Engineer: The target is a DsrE family protein from Gammaproteobacteria, with this sequence: MLLGFATWIGSGAVHADANEQVASLLRAQSAPPGVVFEVVTGDPAGLRRVIPRIKGWVARLHARFPGLGIAVVSHGMEQFALQSSARDSRGEVHRQVRSLVRDEEVSLHVCGTFADWHGVPPESFPDYVGVSASGPAQLNDYEALGYVRIRL

The starting minibinder is: MLSRREDENFFEAYIEQLEIFEEFAEEAKGGDEEDYEAFKKVVEKIRKELEENYGEEYRERLRRKA

Modelled complex:
């Protein structure tokens, strides 16, 4: 009888969640200078659930604001799913990322310093994945350009 | 060599990364021990990088939090 009762109480307590932030942008009179989605999780498999959400938001944002600049920066444990060596085992994530980059012209980055700390050289990532010197610094650079930063 | 502006940008970015993984570790405490240990290792690596690259700025930040 008591199903799903408490899961909605604590979410978004500090700031609006990503869904609400995207909805707010879609209602705005004019486009923001750009949107950057930040992915930082402790889950090596986290992109499987996050990338489909981003794909849905990108489609809606581009329908509302054709040509809107959109970027993704992944800098948690999930970023390592994008290594070339994981292309087969994480095939769905790689297909979706390629589609984001090629079909939606999304700029997608992983964190070079985080990779370096794990002994993963930048050459380990395929050509459709950008390797920024620092993921957090890349996010700050997008914000300096006026991009709206949305953390998932 | 990073410019002063790039250096400040990286310092704040590393502090943000540290705080995120400290929260992940705290949330895993008392739960999945493998996750807890993995997150603690990340926290240790970030703290080491902060000390090595931003020692004085980092120590000052720690004093303000204490």
């Amino acid at each position: 009888m008591l199903l799903g009762f408490a899961t909605w109480i604590g979410s978004g307590a500090v700031h609006a969640d990503a869904n609400e932030q995207v909805a707010s942008l879609l209602r705005a009179q004019s486009a923001p200078p750009g949107v950057v989605f930040e992915v930082v999780t402790g889950d090596p498999a986290g992109l499987r659930r996050v990338i489909p959400r981003i794909k849905g938001w990108v489609a809606r944002l581009h329908a509302r604001f054709p040509g809107l600049g959109i970027a993704v920066v992944s800098h948690g444990m999930e970023q390592f799913a994008l290594q070339s060596s994981a292309r087969d085992s994480r095939g769905e994530v790689h297909r979706q990322v390629r589609s984001l980059v090629r079909d939606e012209e999304v700029s997608l980055h992983v964190c070079g310093t985080f990779a370096d700390w794990h002994g993963v050289p930048p050459e380990s990532f395929p050509d459709y994945v950008g390797v920024s010197a620092s993921g957090p610094a890349q996010l700050n650079d997008y914000e300096a350009l006026g991009y709206v930063r949305i953390r998932l | 060599m990073l410019s002063r502006r790039e250096d400040e940008n990286f310092f704040e970015a590393y502090i943000e990364q540290l705080e995120i993984f400290e929260e992940f570790a705290e949330e895993a405490k008392g739960g999945d021990e493998e996750d807890y240990e993995a997150f603690k290792k990340v926290v240790e690596k970030i703290r080491k990088e902060l000390e090595e690259n931003y020692g004085e700025e980092y120590r000052e930040r720690l004093r303000r939090k204490a």

How does it sit?

Analyst: Two binder helices meet the target. The first runs from target Ala137 and Asn140, past Pro136 and Phe114, to the loop from Val40 to Gly42. The second mainly covers target Phe114 and Trp117. All structures and outcomes here are computed, and none has been checked by experiment.

Engineer: The first round is Val42Lys/Ile46Leu, in the second helix. Binder Val42 touches target Phe114, and Ile46 touches target Trp117.

Analyst: Predicted affinity decreases, and the model cannot place the binder reliably. Lysine may put a charge against a hydrophobic surface, though leucine's different branching could also matter.

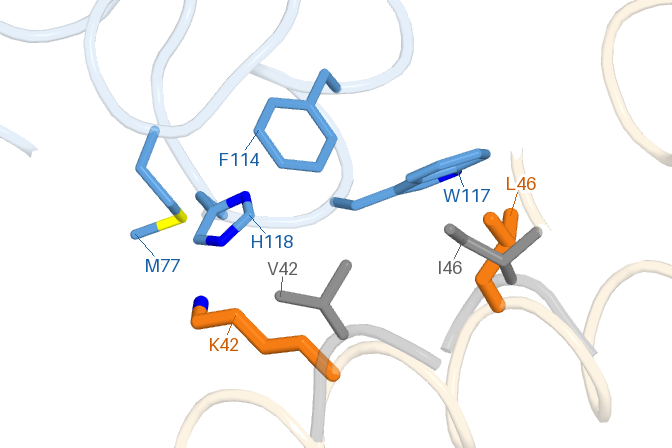
Val42Lys/Ile46Leu laid onto the earlier pose near target Phe114 and Trp117, with old side chains gray, new ones orange and target residues blue. In every panel, a dashed line is a polar contact in that particular model; a bond that most other predictions lack is treated as absent in the text.

Engineer: Next is Gln17Met/Lys45Arg. Binder Gln17 hydrogen-bonds to the backbone of target His75, while Lys45 lies against target Trp117 and bonds to its backbone.

Analyst: This scores above the start and becomes the working design. Met17 nestles against target Phe114 and Pro136, and Arg45 stays against Trp117. Nonpolar packing may be worth more here than the hydrogen bonds, but neither change can be credited alone.

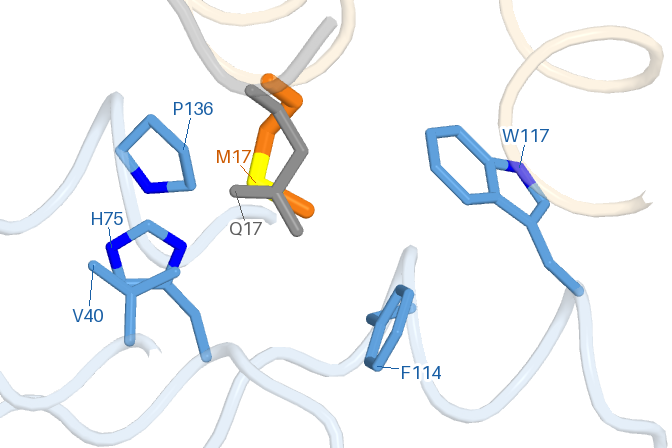
Gln17Met among target His75, Phe114, Trp117 and Pro136.

Engineer: What about Glu49Ser? That binder glutamate rests against target Trp117.

Analyst: It is predicted to be harmful, and the pose becomes uncertain. Serine is probably too short to cover the indole ring as glutamate's carbon chain does, and it is also a poorer helix former.

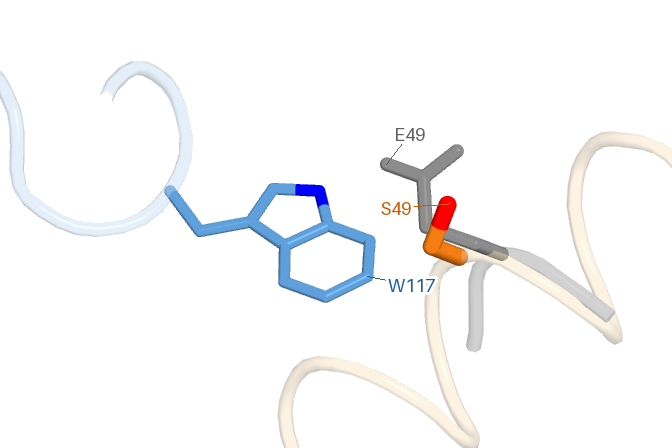
Glu49Ser beside target Trp117.

Engineer: Then Phe10Leu/Ala13Val, in the first helix. Binder Phe10 touches target Ser134 and Ala137, and Ala13 faces target Pro136.

Analyst: The pair scores far below the working design, with no dependable placement. Leucine gives up a broad ring, and branched valine may crowd a close approach. Either could be responsible.

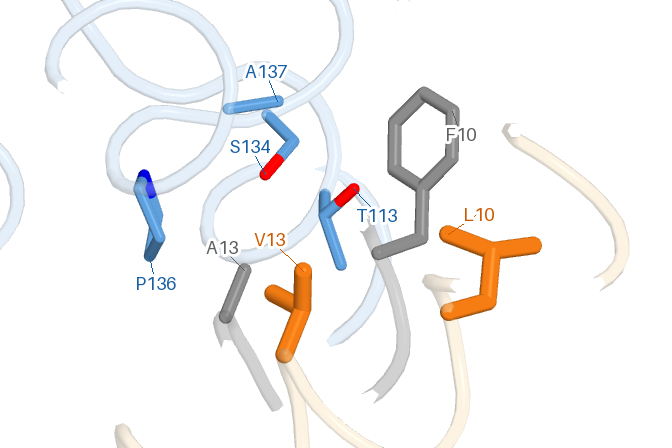
Phe10Leu/Ala13Val near target Ser134, Pro136 and Ala137.

Engineer: Met17His replaces the binder methionine lying against target Phe114 and Pro136. What happens?

Analyst: Predicted affinity decreases sharply, and no convincing complex emerges. A rigid, polar ring presumably fits this nonpolar hollow less well than a flexible methionine.

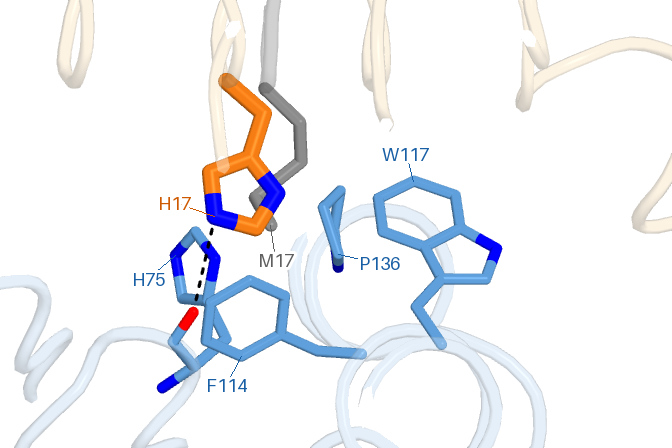
Met17His near target Phe114, Trp117 and Pro136.

Engineer: And Tyr14His? Binder Tyr14 currently touches target Thr113 and Trp117.

Analyst: That is expected to be a much stronger binder, so it is the new working design. His14 keeps only the Trp117 contact, while binder Phe10 gains target Ala133 and Met17 gains Trp117. The smaller ring may let its neighbors settle closer.

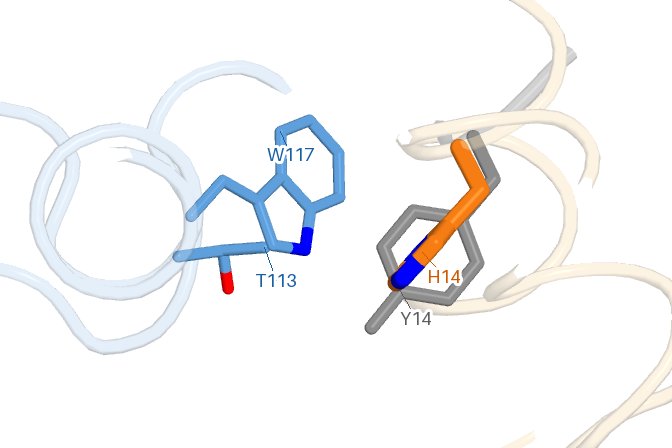
Tyr14His beside target Thr113 and Trp117.

Engineer: Ala13Tyr puts a large ring where the binder's methyl group meets target Pro136.

Analyst: It scores below the working design. Tyr13 still touches Pro136, and binder Glu49 gains a hydrogen bond to target Trp117. However, binder Asn9 loses its packing against target Ala137, and Phe10 loses Ala133 and Ser134. The bulk seems to push that end of the helix away.

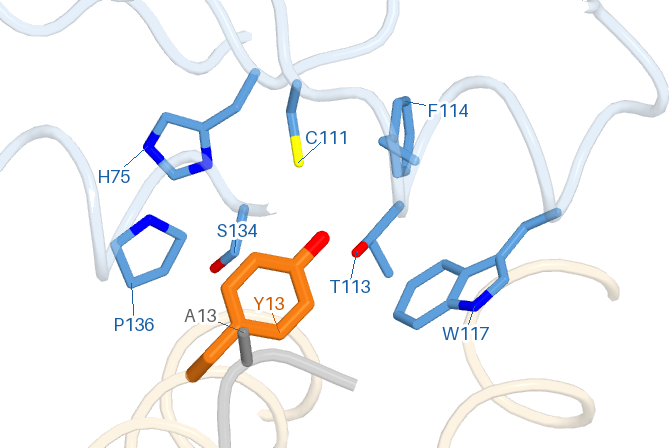
Ala13Tyr near target Thr113, Phe114, Ser134 and Pro136.

Engineer: Ala13Gly instead removes the methyl that touches target Pro136.

Analyst: The change is predicted to be harmless but no help, so alanine stays. Gly13 only grazes Pro136, which suggests that staying small matters more here than the contact itself.

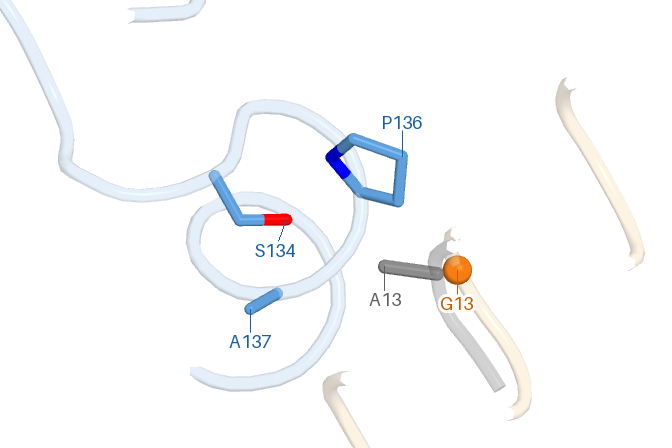
Ala13Gly beside target Ser134, Pro136 and Ala137.

Engineer: How about Phe10Leu/Glu49Gly? Binder Phe10 spans target Ala133, Ser134 and Ala137, and Glu49 lies on target Trp117.

Analyst: A far weaker binder is expected, and its position is unresolved. Shortening residue 49 was already unfavorable, and glycine may also loosen the helix. Phe10Leu is again part of a pair, so its own cost is unknown.

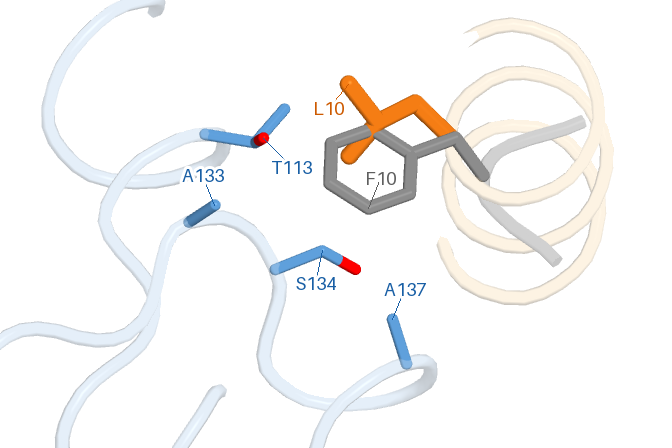
Phe10Leu near target Ala133, Ser134 and Ala137.

Engineer: Now Leu2Glu/Phe24Met. Binder Leu2 is in a loop with no lasting target contact, while Phe24 covers target Val40, Thr41 and Gly42.

Analyst: There is a large decrease in predicted affinity, without a trustworthy pose. Losing the flat ring over that target loop is the likelier cause, although an indirect effect of Glu2 cannot be excluded.

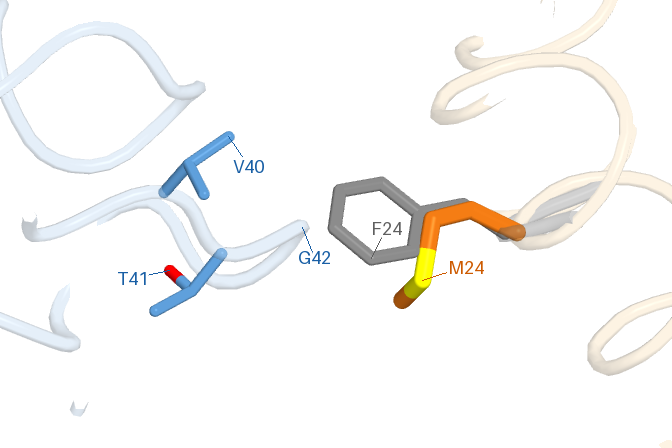
Phe24Met laid onto the earlier pose, by target Val40, Thr41 and Gly42.

Engineer: Take Glu16Ala/Val42Ala. Binder Glu16 forms salt bridges with target Arg149 and Arg151, but sits near the like charge of target Glu38. Binder Val42 touches target Phe114.

Analyst: Together they are predicted to be very harmful, and the docking is uncertain. Alanine offers the arginines no polar partner and gives Phe114 less cover, so both losses may contribute.

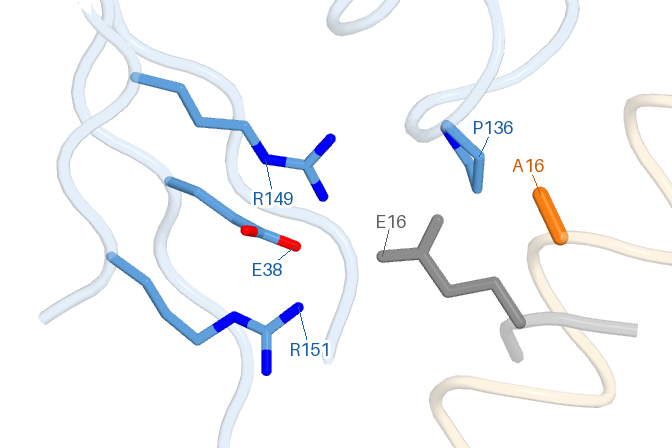
Glu16Ala near target Glu38, Arg149 and Arg151.

Engineer: Phe24Arg/Glu49Gly alters the binder's contacts with the target's Val40 to Gly42 loop and with Trp117, respectively.

Analyst: This scores far below the working design, again with no settled pose. Arginine replaces a hydrophobic ring and could be repelled by nearby target Arg151, but the glycine could explain part of the loss.

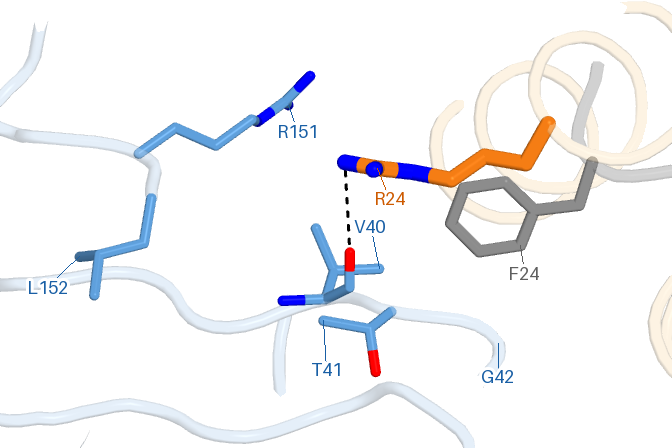
Phe24Arg near target Val40, Thr41, Gly42 and Arg151.

Engineer: Next, Glu16Gln/Phe21Trp. Binder Glu16 has those salt bridges and the nearby target Glu38, and Phe21 touches target Met77 and Phe114.

Analyst: Predicted affinity increases, and both changes enter the working design. Gln16 hydrogen-bonds to target Asn140 and Arg149, while Trp21 keeps the old contacts and adds target Gly42. Binder Ala13 gains target Ala137, though Met17 loses His75, Phe24 loses Gly42, and Arg45 loses a bond to the Trp117 backbone. The amide may avoid repulsion from Glu38, and the indole may fill more space, but their shares cannot be separated.

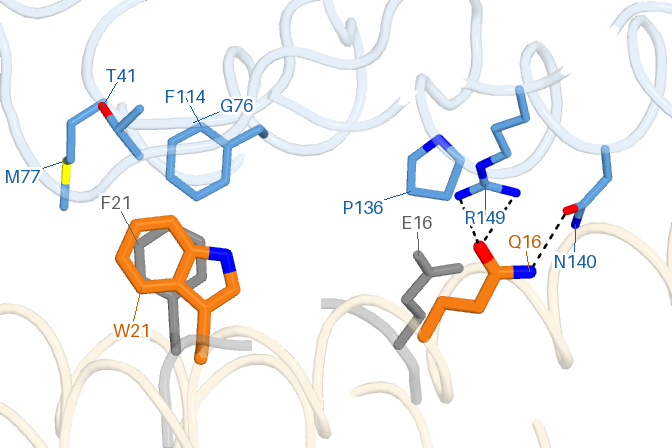
Glu16Gln/Phe21Trp near target Met77, Phe114, Asn140 and Arg149.

Engineer: What of Ala13Pro/Glu49Pro? Binder Ala13 now touches target Pro136 and Ala137, and Glu49 still meets target Trp117.

Analyst: The result is expected to be a much weaker binder. Pro13 retains only Ala137, Pro49 has no steady contact, and binder Asn9 loses its hold on target Ala137 and Asn140. Binder Trp21 gains target Gly76 and Arg45 regains its backbone bond, evidently without compensating. Proline lacks the amide hydrogen a helix needs, so either helix may be distorted.

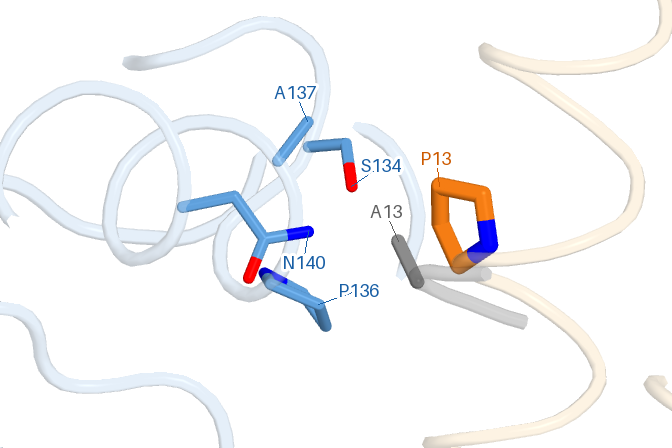
Ala13Pro near target Pro136, Ala137 and Asn140.

Engineer: Then Ile20Asp/Glu49Ser. Binder Ile20 sits against target Val40 and Arg151, and Glu49 against target Trp117.

Analyst: Predicted affinity decreases steeply, leaving the pose in doubt. Serine was unfavorable alone in an earlier design. Aspartate probably adds to that by burying a charge near target Val40 and Glu38.

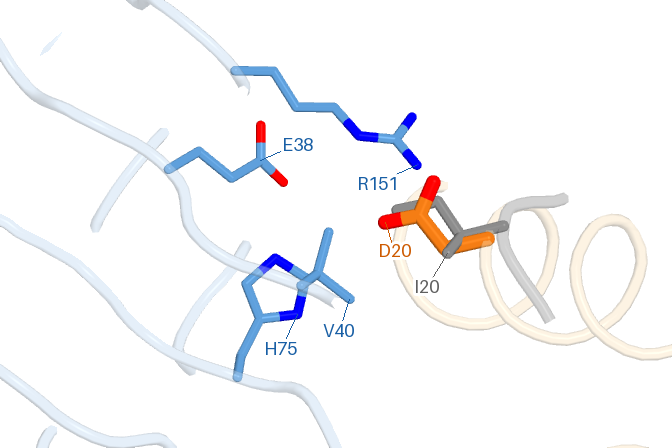
Ile20Asp laid onto the earlier pose, near target Glu38, Val40 and Arg151.

Engineer: And Glu22Gln/Val42Ile? Binder Glu22 has no regular target contact, and binder Val42 touches target Phe114.

Analyst: The pair scores about level with the working design and is not kept. Gln22 stays clear of the target, while Ile42 touches target Phe114 and His118. Binder Trp21 gains target Gly76, but Met17 loses Phe114, so the gains and the loss may cancel.

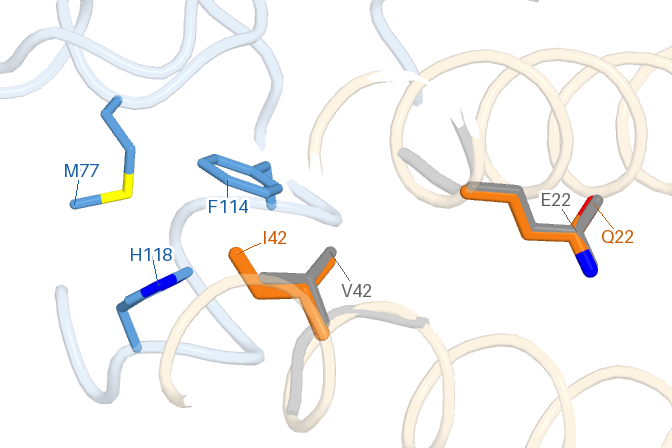
Glu22Gln/Val42Ile, with target Met77, Phe114 and His118.

Engineer: Which design comes out best overall?

Analyst: The one carrying Tyr14His/Glu16Gln/Gln17Met/Phe21Trp/Lys45Arg. It is expected to be a much stronger binder than the start, and its interface is modelled with confidence.

Its sequence is: MLSRREDENFFEAHIQMLEIWEEFAEEAKGGDEEDYEAFKKVVERIRKELEENYGEEYRERLRRKA

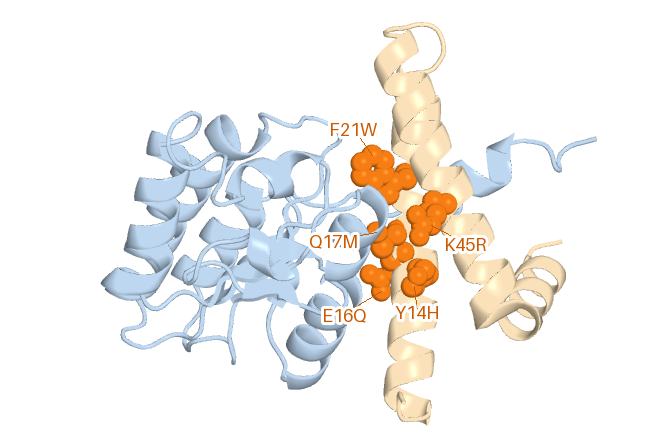
The final complex, with the target pale blue, the binder pale orange and side chains that differ from the start as orange spheres.

Engineer: So what does this target want from a binder?

Analyst: The predictions favor a hydrophobic center along the first helix: binder Met17 against target Phe114, Trp117 and Pro136, Ile20 against Val40, Trp21 against Met77 and Phe114, and Phe24 over Val40 and Thr41. Binder Phe10 extends that surface to target Ala133 through Ala137. At its edge, binder Asn9 and Gln16 supply hydrogen bonds to target Asn140, Asp141 and Arg149.

Around target Trp117, they favor histidine over tyrosine at binder position 14, with Arg45, Ile46 and a long side chain at 49 completing the cover. Binder position 42 suits valine or isoleucine, and 13 should stay small.

They argue against bulk at 13, histidine at 17 and shortening 49. With less certainty, since those changes came in pairs, they also disfavor helix prolines, losing the rings at 10 and 24, and charges at 20, 24 or 42.